# Editing a minibinder against holo-[acyl-carrier-protein] synthase

The target is bacterial holo-[acyl-carrier-protein] synthase.

Target sequence: MIGIDIVEIERIASILQRYGDKFLRRVFSEEEIALYKNHKKRVSFLAGRFAVKEAVMKALGRYISWDRIEILGEEKPYANIEGKTGIPLMLSISHTKTLAVAVAIVSDHPLTADTRR

Starting binder sequence: VPSFPSISRPEALAAYLATYLYPGVSPEEVVRAIREAAERRGVEPDEVAELVAEALLRELRRRQ

In silico complex, binder last:
Amino acid sequence: MIGIDIVEIERIASILQRYGDKFLRRVFSEEEIALYKNHKKRVSFLAGRFAVKEAVMKALGRYISWDRIEILGEEKPYANIEGKTGIPLMLSISHTKTLAVAVAIVSDHPLTADTRR
Amino acid sequence: VPSFPSISRPEALAAYLATYLYPGVSPEEVVRAIREAAERRGVEPDEVAELVAEALLRELRRRQ
């Protein structure tokens, strides 16, 4: 199962300007918020992490509240979903100057991982 | 695994992904996911496919 989502970075900027902490607390856990605080490009980072949450829901085929999908890690994003990290998800994020794109793949046996223990 | 192609078509990306990277993923499902994301944002499907391919390429480099 695969989920793909795209988020305009400027849209996130506008939401942050209008709602600030209300948006952050609605979408992100305290751990996620702590992770991004020191990023120079906080808006782009948030756009990617928001897009990943949407991609994960699509990949799993069910609704999960945004704050119950934690996307952690700086260089290698990984998911803690409803307190569990054992779901075999491949996550990847790409940015242009204007867009964040996220991919989530449920993969018990990816081609390269199937040759591993 | 063949060289990662220049992918500008959702169908080409889907075929490559399902054949070489994640055989458990349906090519039809990949195309649908790309086209739905593109439609929601008013972006060309080829642009979405290119961004997805870039994200997957980053994952492949990380594994090497």

All structures and binding outcomes here are computational predictions, and none has been measured.

## Y22R + L56F + R63I

How does Y22R + L56F + R63I compare with the starting binder, the first reference?

It ranks far lower. In the reference, the binder's loop residue Tyr22 lies against target Met90, Ile105, Ser107 and Pro110. In binder helix 3, Leu56 grazes that patch and Arg63 sits near the like-charged target Arg116. The edited binder cannot be placed reliably. A charge on a mostly nonpolar patch or crowding by phenylalanine could be responsible, but the edits are not separated.

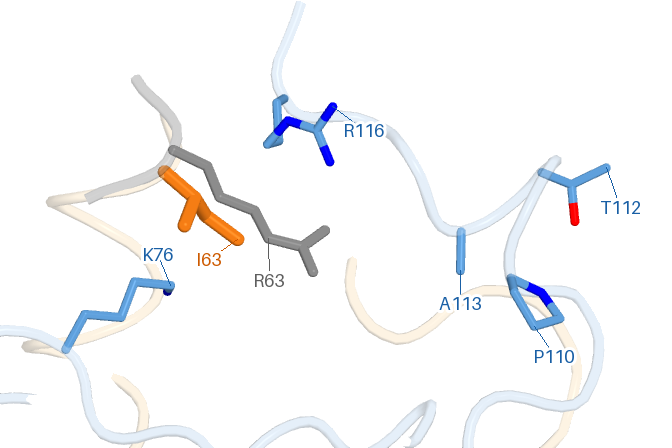
R63I is shown with the old side chain in gray, the new one in orange, and target residues including Lys76, Pro110 and Arg116 in blue. In every panel, a dashed line is a polar contact in that particular model; a bond that most other predictions lack is treated as absent in the text.

## L17Y + V52F

What happens when L17Y + V52F introduces two aromatic rings?

The design scores below the reference. Binder Leu17 in helix 1 originally skims target Ile2 and Ile105, while Val52 in helix 3 rests on target Ile4 and Val103. With both enlarged, the binding arrangement becomes uncertain, which suggests too little room for at least one ring.

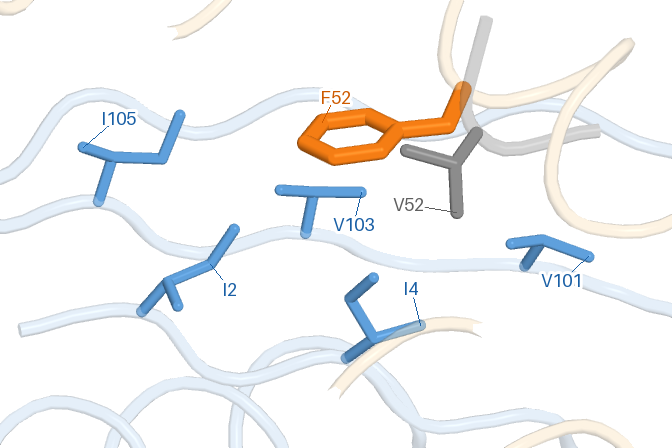
V52F appears with target Ile2, Ile4, Val101, Val103 and Ile105.

## L21A + R41N

Where does L21A + R41N rank?

It comes out about level, so the reference stays. Alanine at binder position 21, in helix 1, gives up a faint contact with target Leu111. In binder helix 2, Asn41 still touches target Ile6 but lacks arginine's hydrogen bond to that residue's backbone. It also removes a positive charge near target Arg11. Binder Leu56 gains contact with target Met90 and Val103 as binder Ala37 leaves target Ile4, so gains and losses may cancel.

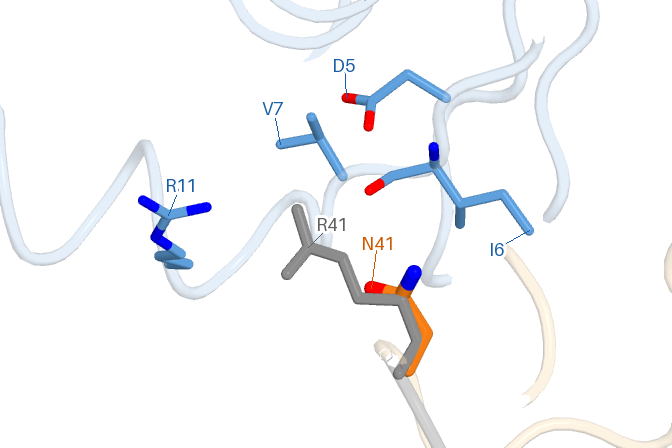
R41N is drawn beside target Asp5, Ile6, Val7 and Arg11.

## V52I

What does the extra carbon of V52I do?

It makes a poorer predicted binder. Val52 in binder helix 3 meets both Ile4 and Val103 on the target's strands. Isoleucine keeps only Ile4, and binder Ala37 loses its own contact with that residue. Valine and isoleucine are both nonpolar and branched, so size is the likely problem.

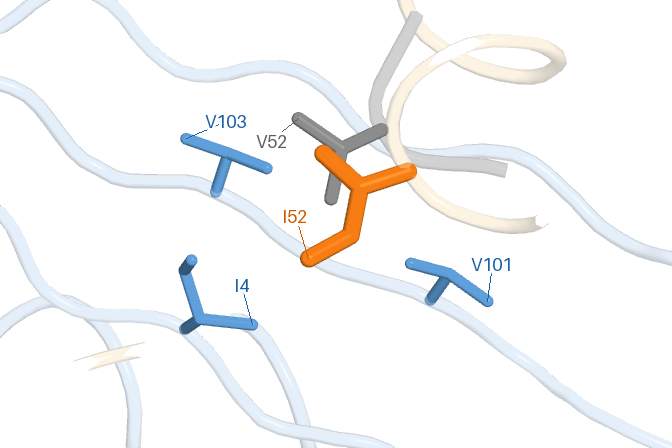
V52I is shown facing target Ile4, Val101 and Val103.

## V25I + V52A

How does V25I + V52A fare?

It ranks about the same as the reference and is not kept. In the binder's loop, Ile25 settles on target Ile2, which valine only brushes. Binder Ala52 draws back to glancing contact with target Ile4, Val101 and Val103, while binder Ile34 picks up target Ile4. Nonpolar contact seems to be redistributed without net benefit.

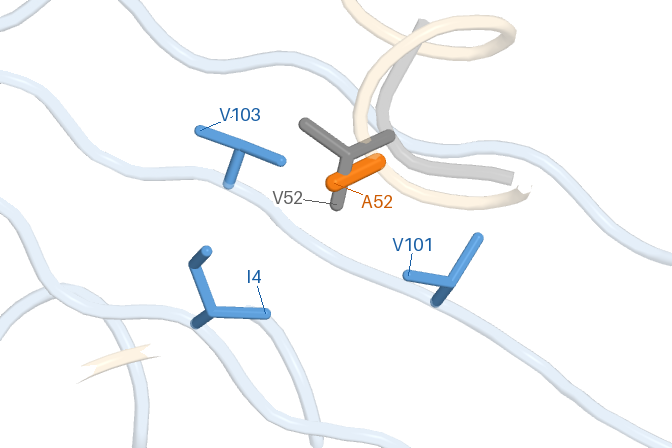
Target Ile4, Val101 and Val103 accompany V52A in this close-up.

## Y22F + R41N + L51A

What follows from Y22F + R41N + L51A?

The design underperforms in silico, and its position on the target is unresolved. The binder loses the hydroxyl of Tyr22, whose side chain lies by target Met90 and Ser107, the Arg41 side chain that reaches target Ile6, and most of Leu51, which covers target Val101 from helix 3. R41N is tolerated alongside L21A, hinting at the other two edits without proving their role.

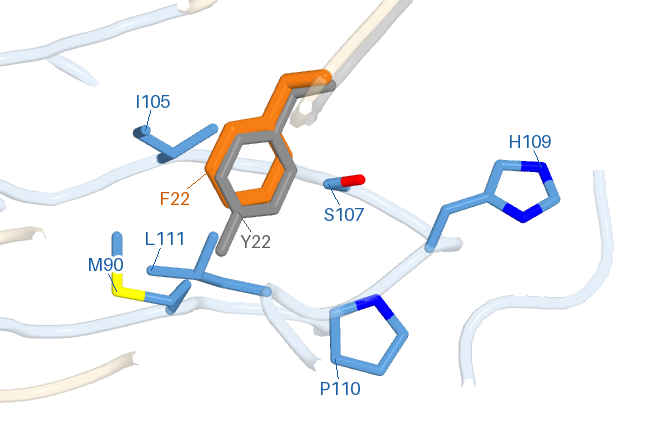
Y22F is seen among target residues including Met90, Ile105, Ser107 and Pro110.

## A55H

How does the interface respond to A55H?

The design ranks lower. Ala55 in binder helix 3 sits close enough to make a backbone hydrogen bond with target Ser92 and touch target Ser94. With histidine, no dependable arrangement emerges. The ring probably does not fit where the helix runs so near the strand.

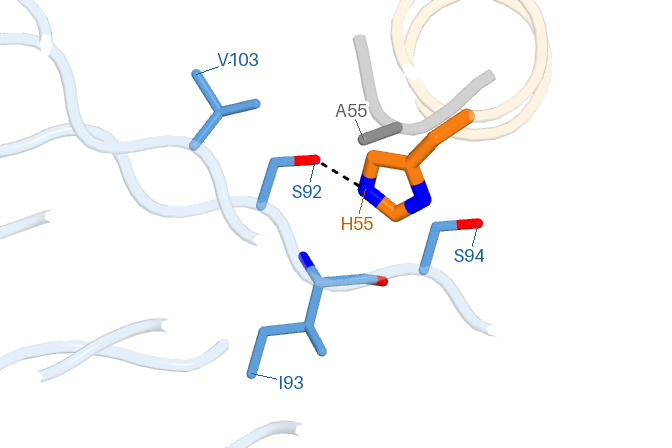
A55H is pictured with target Ser92, Ile93, Ser94 and Val103.

## S6G + E29Q + V43I

What is the effect of S6G + E29Q + V43I?

This design scores above the starting binder and becomes the reference. Binder loop residue Ile43 reaches target Ile6 and Leu99, where valine has no lasting contact. Gln29 in binder helix 2 is uncharged and touches target Met1 and Ile2 more lightly than glutamate does. Binder position 6, in a loop, stays out of the interface. The new nonpolar packing is a plausible cause, although no edit is tested alone.

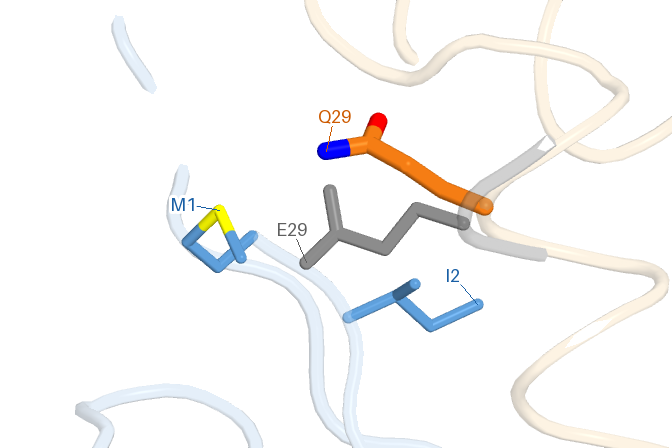
E29Q is shown next to target Met1 and Ile2.

## Q29H + I43F

How does Q29H + I43F compare with the new reference?

It is a poorer predicted binder. Binder His29 leans on target Met1, which glutamine only skims, and binder Phe43 meets the same target Ile6 and Leu99 as isoleucine. Binder Val30 and Glu59 also gain contact with target Ile2 and Met90, respectively. These contacts do not explain the decline.

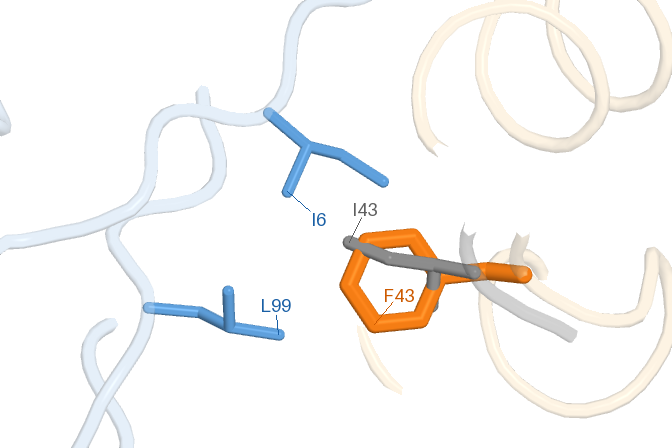
I43F appears alongside target Ile6 and Leu99.

## V25I + R58K

Where does V25I + R58K leave the design?

It outperforms the reference in silico, and both edits are carried forward. Binder Val25 rests on target Ile105 alone, whereas the longer isoleucine also reaches target Met1 and Ile2. In binder helix 3, Arg58 only brushes target Ser94, but Lys58 donates a hydrogen bond to the backbone of target Ile93. Elsewhere, binder Arg40 forms a salt bridge with target Glu54, and binder Leu51 meets target Leu99. Wider nonpolar coverage and the new polar links may both help, and neither edit can claim the gain alone.

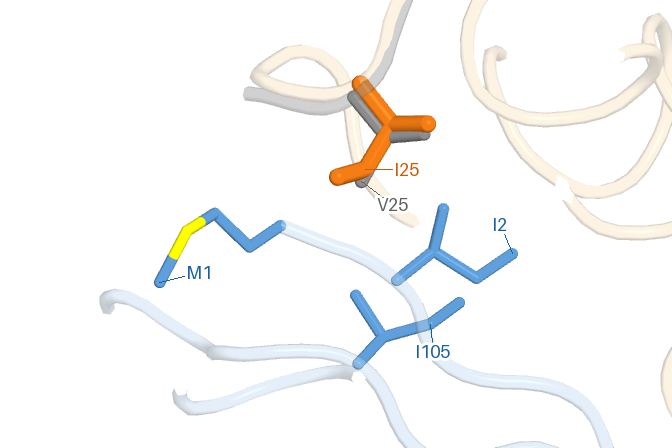
V25I is drawn with target Met1, Ile2 and Ile105.

## Q29V

What difference does Q29V make?

The ranking is essentially unchanged, and glutamine stays. Val29 in binder helix 2 only grazes target Ile2, much as Gln29 grazes target Met1 and Ile2, and binder Glu59 gains contact with target Met90. Position 29 seems too peripheral for this nonpolar swap to matter.

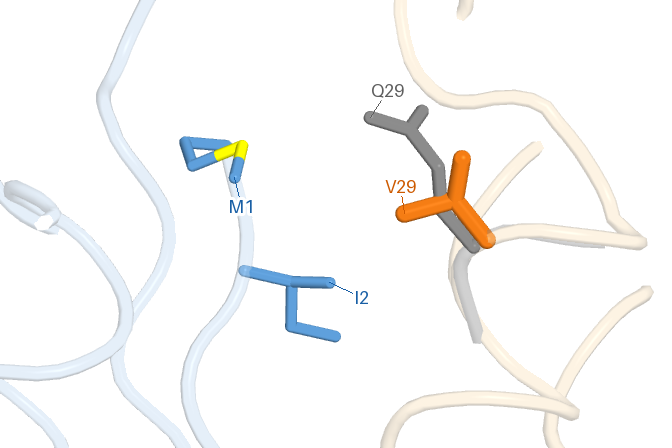
Q29V is seen beside target Met1 and Ile2.

## V30L + L51F + R62G

What comes of V30L + L51F + R62G?

The design scores far below the reference. Binder Leu30 in helix 2 sits more fully on target Ile2 than valine does, and binder Phe51 covers the same target Thr96, Leu99 and Val101 as leucine. Gly62 in binder helix 3 gives up both arginine's contact with target Lys76 and the close approach of their like charges.

Although binder Leu56 gains target Met90 and Val103, the binder loses its Arg40 salt bridge, its Lys58 hydrogen bond and the contact of Ile43 with target Leu99. Larger side chains may shift the helices on the target, or the flexible glycine may weaken the end of helix 3.

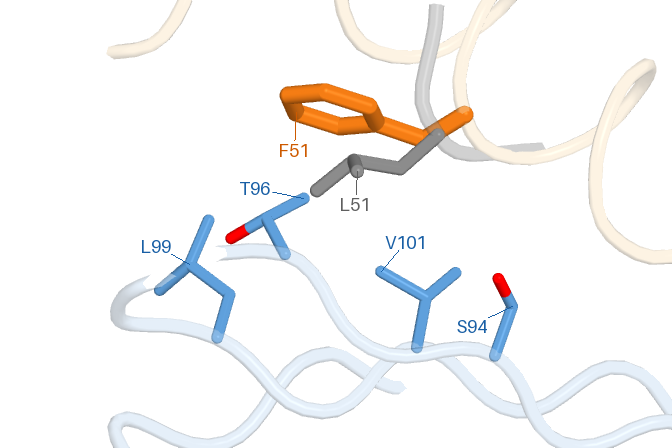
L51F is pictured with target Ser94, Thr96, Leu99 and Val101.

## V52F

How does V52F do on its own?

It ranks far lower. Binder Val52 lies on target Ile4 and Val103, and with phenylalanine in its place the complex cannot be modelled with confidence. This time the loss belongs to a single edit. Together with V52I, it suggests that the space between helix 3 and the target's strands takes nothing larger than valine, however well a nonpolar side chain matches the surface chemically.

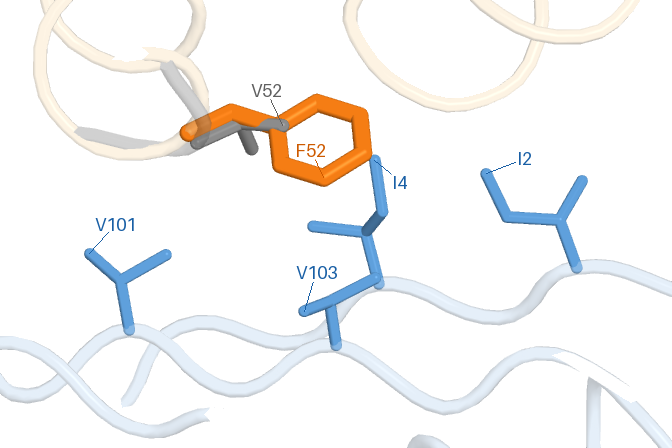
V52F is shown opposite target Ile2, Ile4, Val101 and Val103.

## V52A

How does V52A do on its own?

It is a far better predicted binder and becomes the reference. Binder Ala52 only skims target Ile4, Val101 and Val103, where valine presses on Ile4 and Val103. Along the same helix, binder Leu51 gains a backbone hydrogen bond with target Ser94, and binder Glu59 meets target Met90. The smaller side chain probably lets helix 3 settle closer to the strands.

The same edit, paired with V25I, leaves the starting binder about level. Its benefit therefore seems to depend on one or more of S6G, E29Q, V43I and R58K, and the contacts do not reveal which.

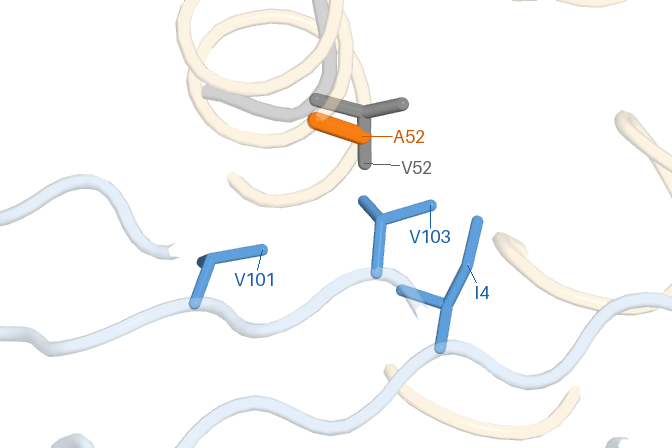
V52A appears next to target Ile4, Val101 and Val103.

## G24R + S26T + E50R

What happens with G24R + S26T + E50R?

The design underperforms in silico by a wide margin. Binder loop residue Gly24 lightly touches target Met1, and arginine there forms a salt bridge with target Asp108. Binder positions 26, in the loop, and 50, in helix 3, have no persistent target contact before or after. Binder Leu56 gains target Val103, but binder Glu47 leaves target Leu99, and binder Leu51 loses both target Thr96 and its hydrogen bond with target Ser94. The new salt bridge apparently cannot make up for a disturbed helix 3, though the responsible edit is unclear.

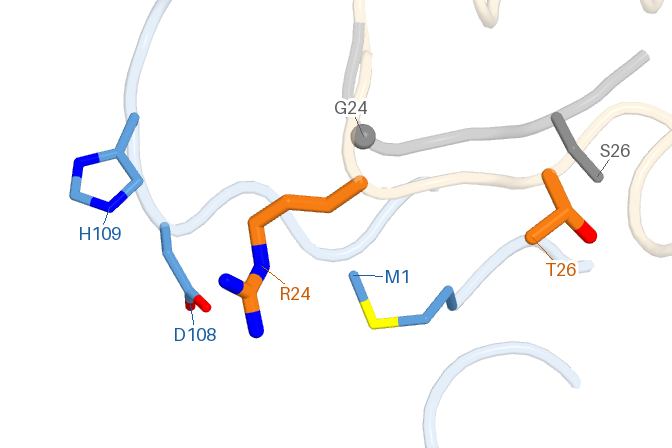
G24R and S26T are drawn with target Met1, Asp108 and His109.

## R40V + R41M + E47F

What does R40V + R41M + E47F do by trading charged side chains for nonpolar ones?

It gives a much poorer predicted binder. In the reference, binder Arg40 pairs with target Glu54, while binder Arg41 pairs with target Asp5 and hydrogen-bonds to the backbone of target Ile6. Val40 falls out of contact, and Met41 lies on target Ile6 and Glu8 without those polar links. In binder helix 3, Phe47 touches target Leu99 just as glutamate does.

Binder Tyr22 gains target Val106, but binder Ile43 leaves target Ile6, and binder Leu51 loses its hold on target Ser94 and Leu99. The arginines' salt bridges seem to be worth more than relief from the nearby like charges of target Lys58 and Arg11, although the edits are only tested together.

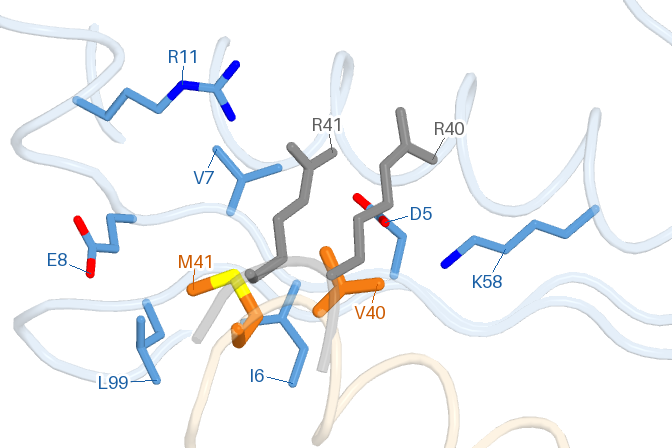
R41M and R40V are shown among target residues including Asp5, Ile6, Glu8, Arg11 and Lys58.

## I25V + I43V + E54F

Where does I25V + I43V + E54F rank?

It scores below the reference. Back at valine, binder position 25 only brushes target Met1, Ile2 and Ile105, where isoleucine rests firmly on the last two. Binder Val43 keeps target Ile6 and adds target Leu99, and Phe54 in binder helix 3 grazes target Ser94 as glutamate does. Looser packing at position 25 is the most visible candidate for the decline, but it is not isolated.

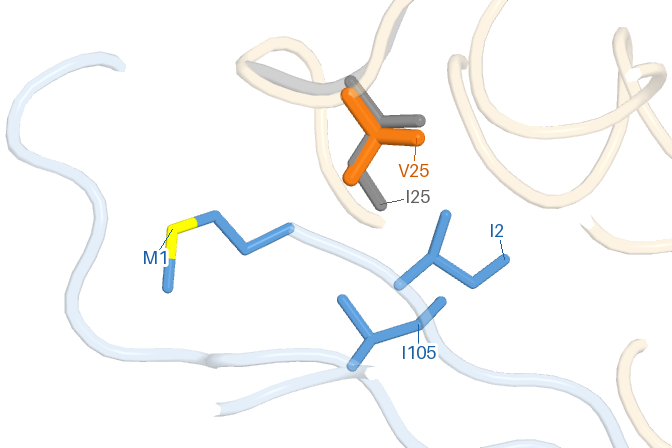
I25V is seen with target Met1, Ile2 and Ile105.

## V30F + L51M + K58I

How does V30F + L51M + K58I fare?

It ranks far lower. Binder Phe30 extends valine's contact with target Ile2 to target Ile4 and Val103. Binder Met51 keeps all of leucine's contacts and adds target His95 and Ala100. Binder Ile58, however, only skims target Ser92 and Ile93, and its side chain cannot make lysine's hydrogen bond. That loss, or a ring wedged against the strands, may outweigh the extra contact.

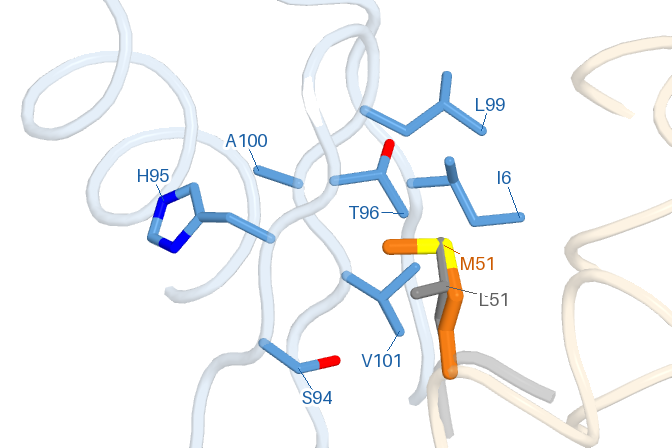
L51M is pictured among target residues including Ser94, His95, Thr96, Leu99, Ala100 and Val101.

## S6G + V25I + E29Q + V43I + V52A + R58K

Which design ranks highest overall?

It is the reference established by V52A, which carries S6G + V25I + E29Q + V43I + V52A + R58K. It scores far above the starting binder, and its interface is predicted with confidence.

Final binder sequence: VPSFPGISRPEALAAYLATYLYPGISPEQVVRAIREAAERRGIEPDEVAELAAEALLKELRRRQ

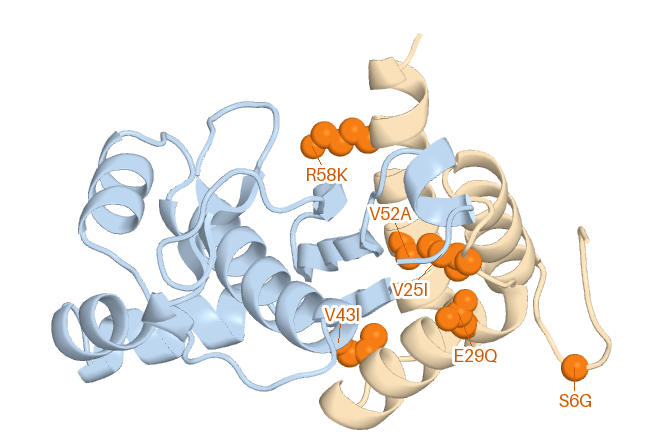
The whole final complex is shown with the target in pale blue, the binder in pale orange, and the side chains that differ from the start as orange spheres.

What does this target want from a binder?

The predictions favor two helices lying close against the target's largely nonpolar strands, with small side chains where the approach is tightest. Binder Ala33 and Ala37 rest on target Ile4, Ala55 meets target Ser92, and Ala52 faces target Ile4, Val101 and Val103, though its advantage appears only alongside other retained edits.

Around this center, they favor medium aliphatic residues: binder Ile25 and Val30 on target Ile2, Ile43 and Val48 on target Ile6, and Leu51 on target Thr96, Leu99 and Val101. Binder Tyr22 covers target Met90 and Ile105. At the rim, they favor long, positively charged side chains with specific partners: binder Arg40 with target Glu54, Arg41 with target Asp5 and the Ile6 backbone, and Lys58 with the backbone of target Ile93.

They disfavor added bulk at binder positions 52 and 55, the clearest lesson from single edits. Combined edits also caution against a charge at position 22, larger residues at 30 and nonpolar replacements at 40, 41 and 58. Designs that gain new contacts while giving up the rim's salt bridges or the hydrogen bonds along helix 3 tend to rank far lower.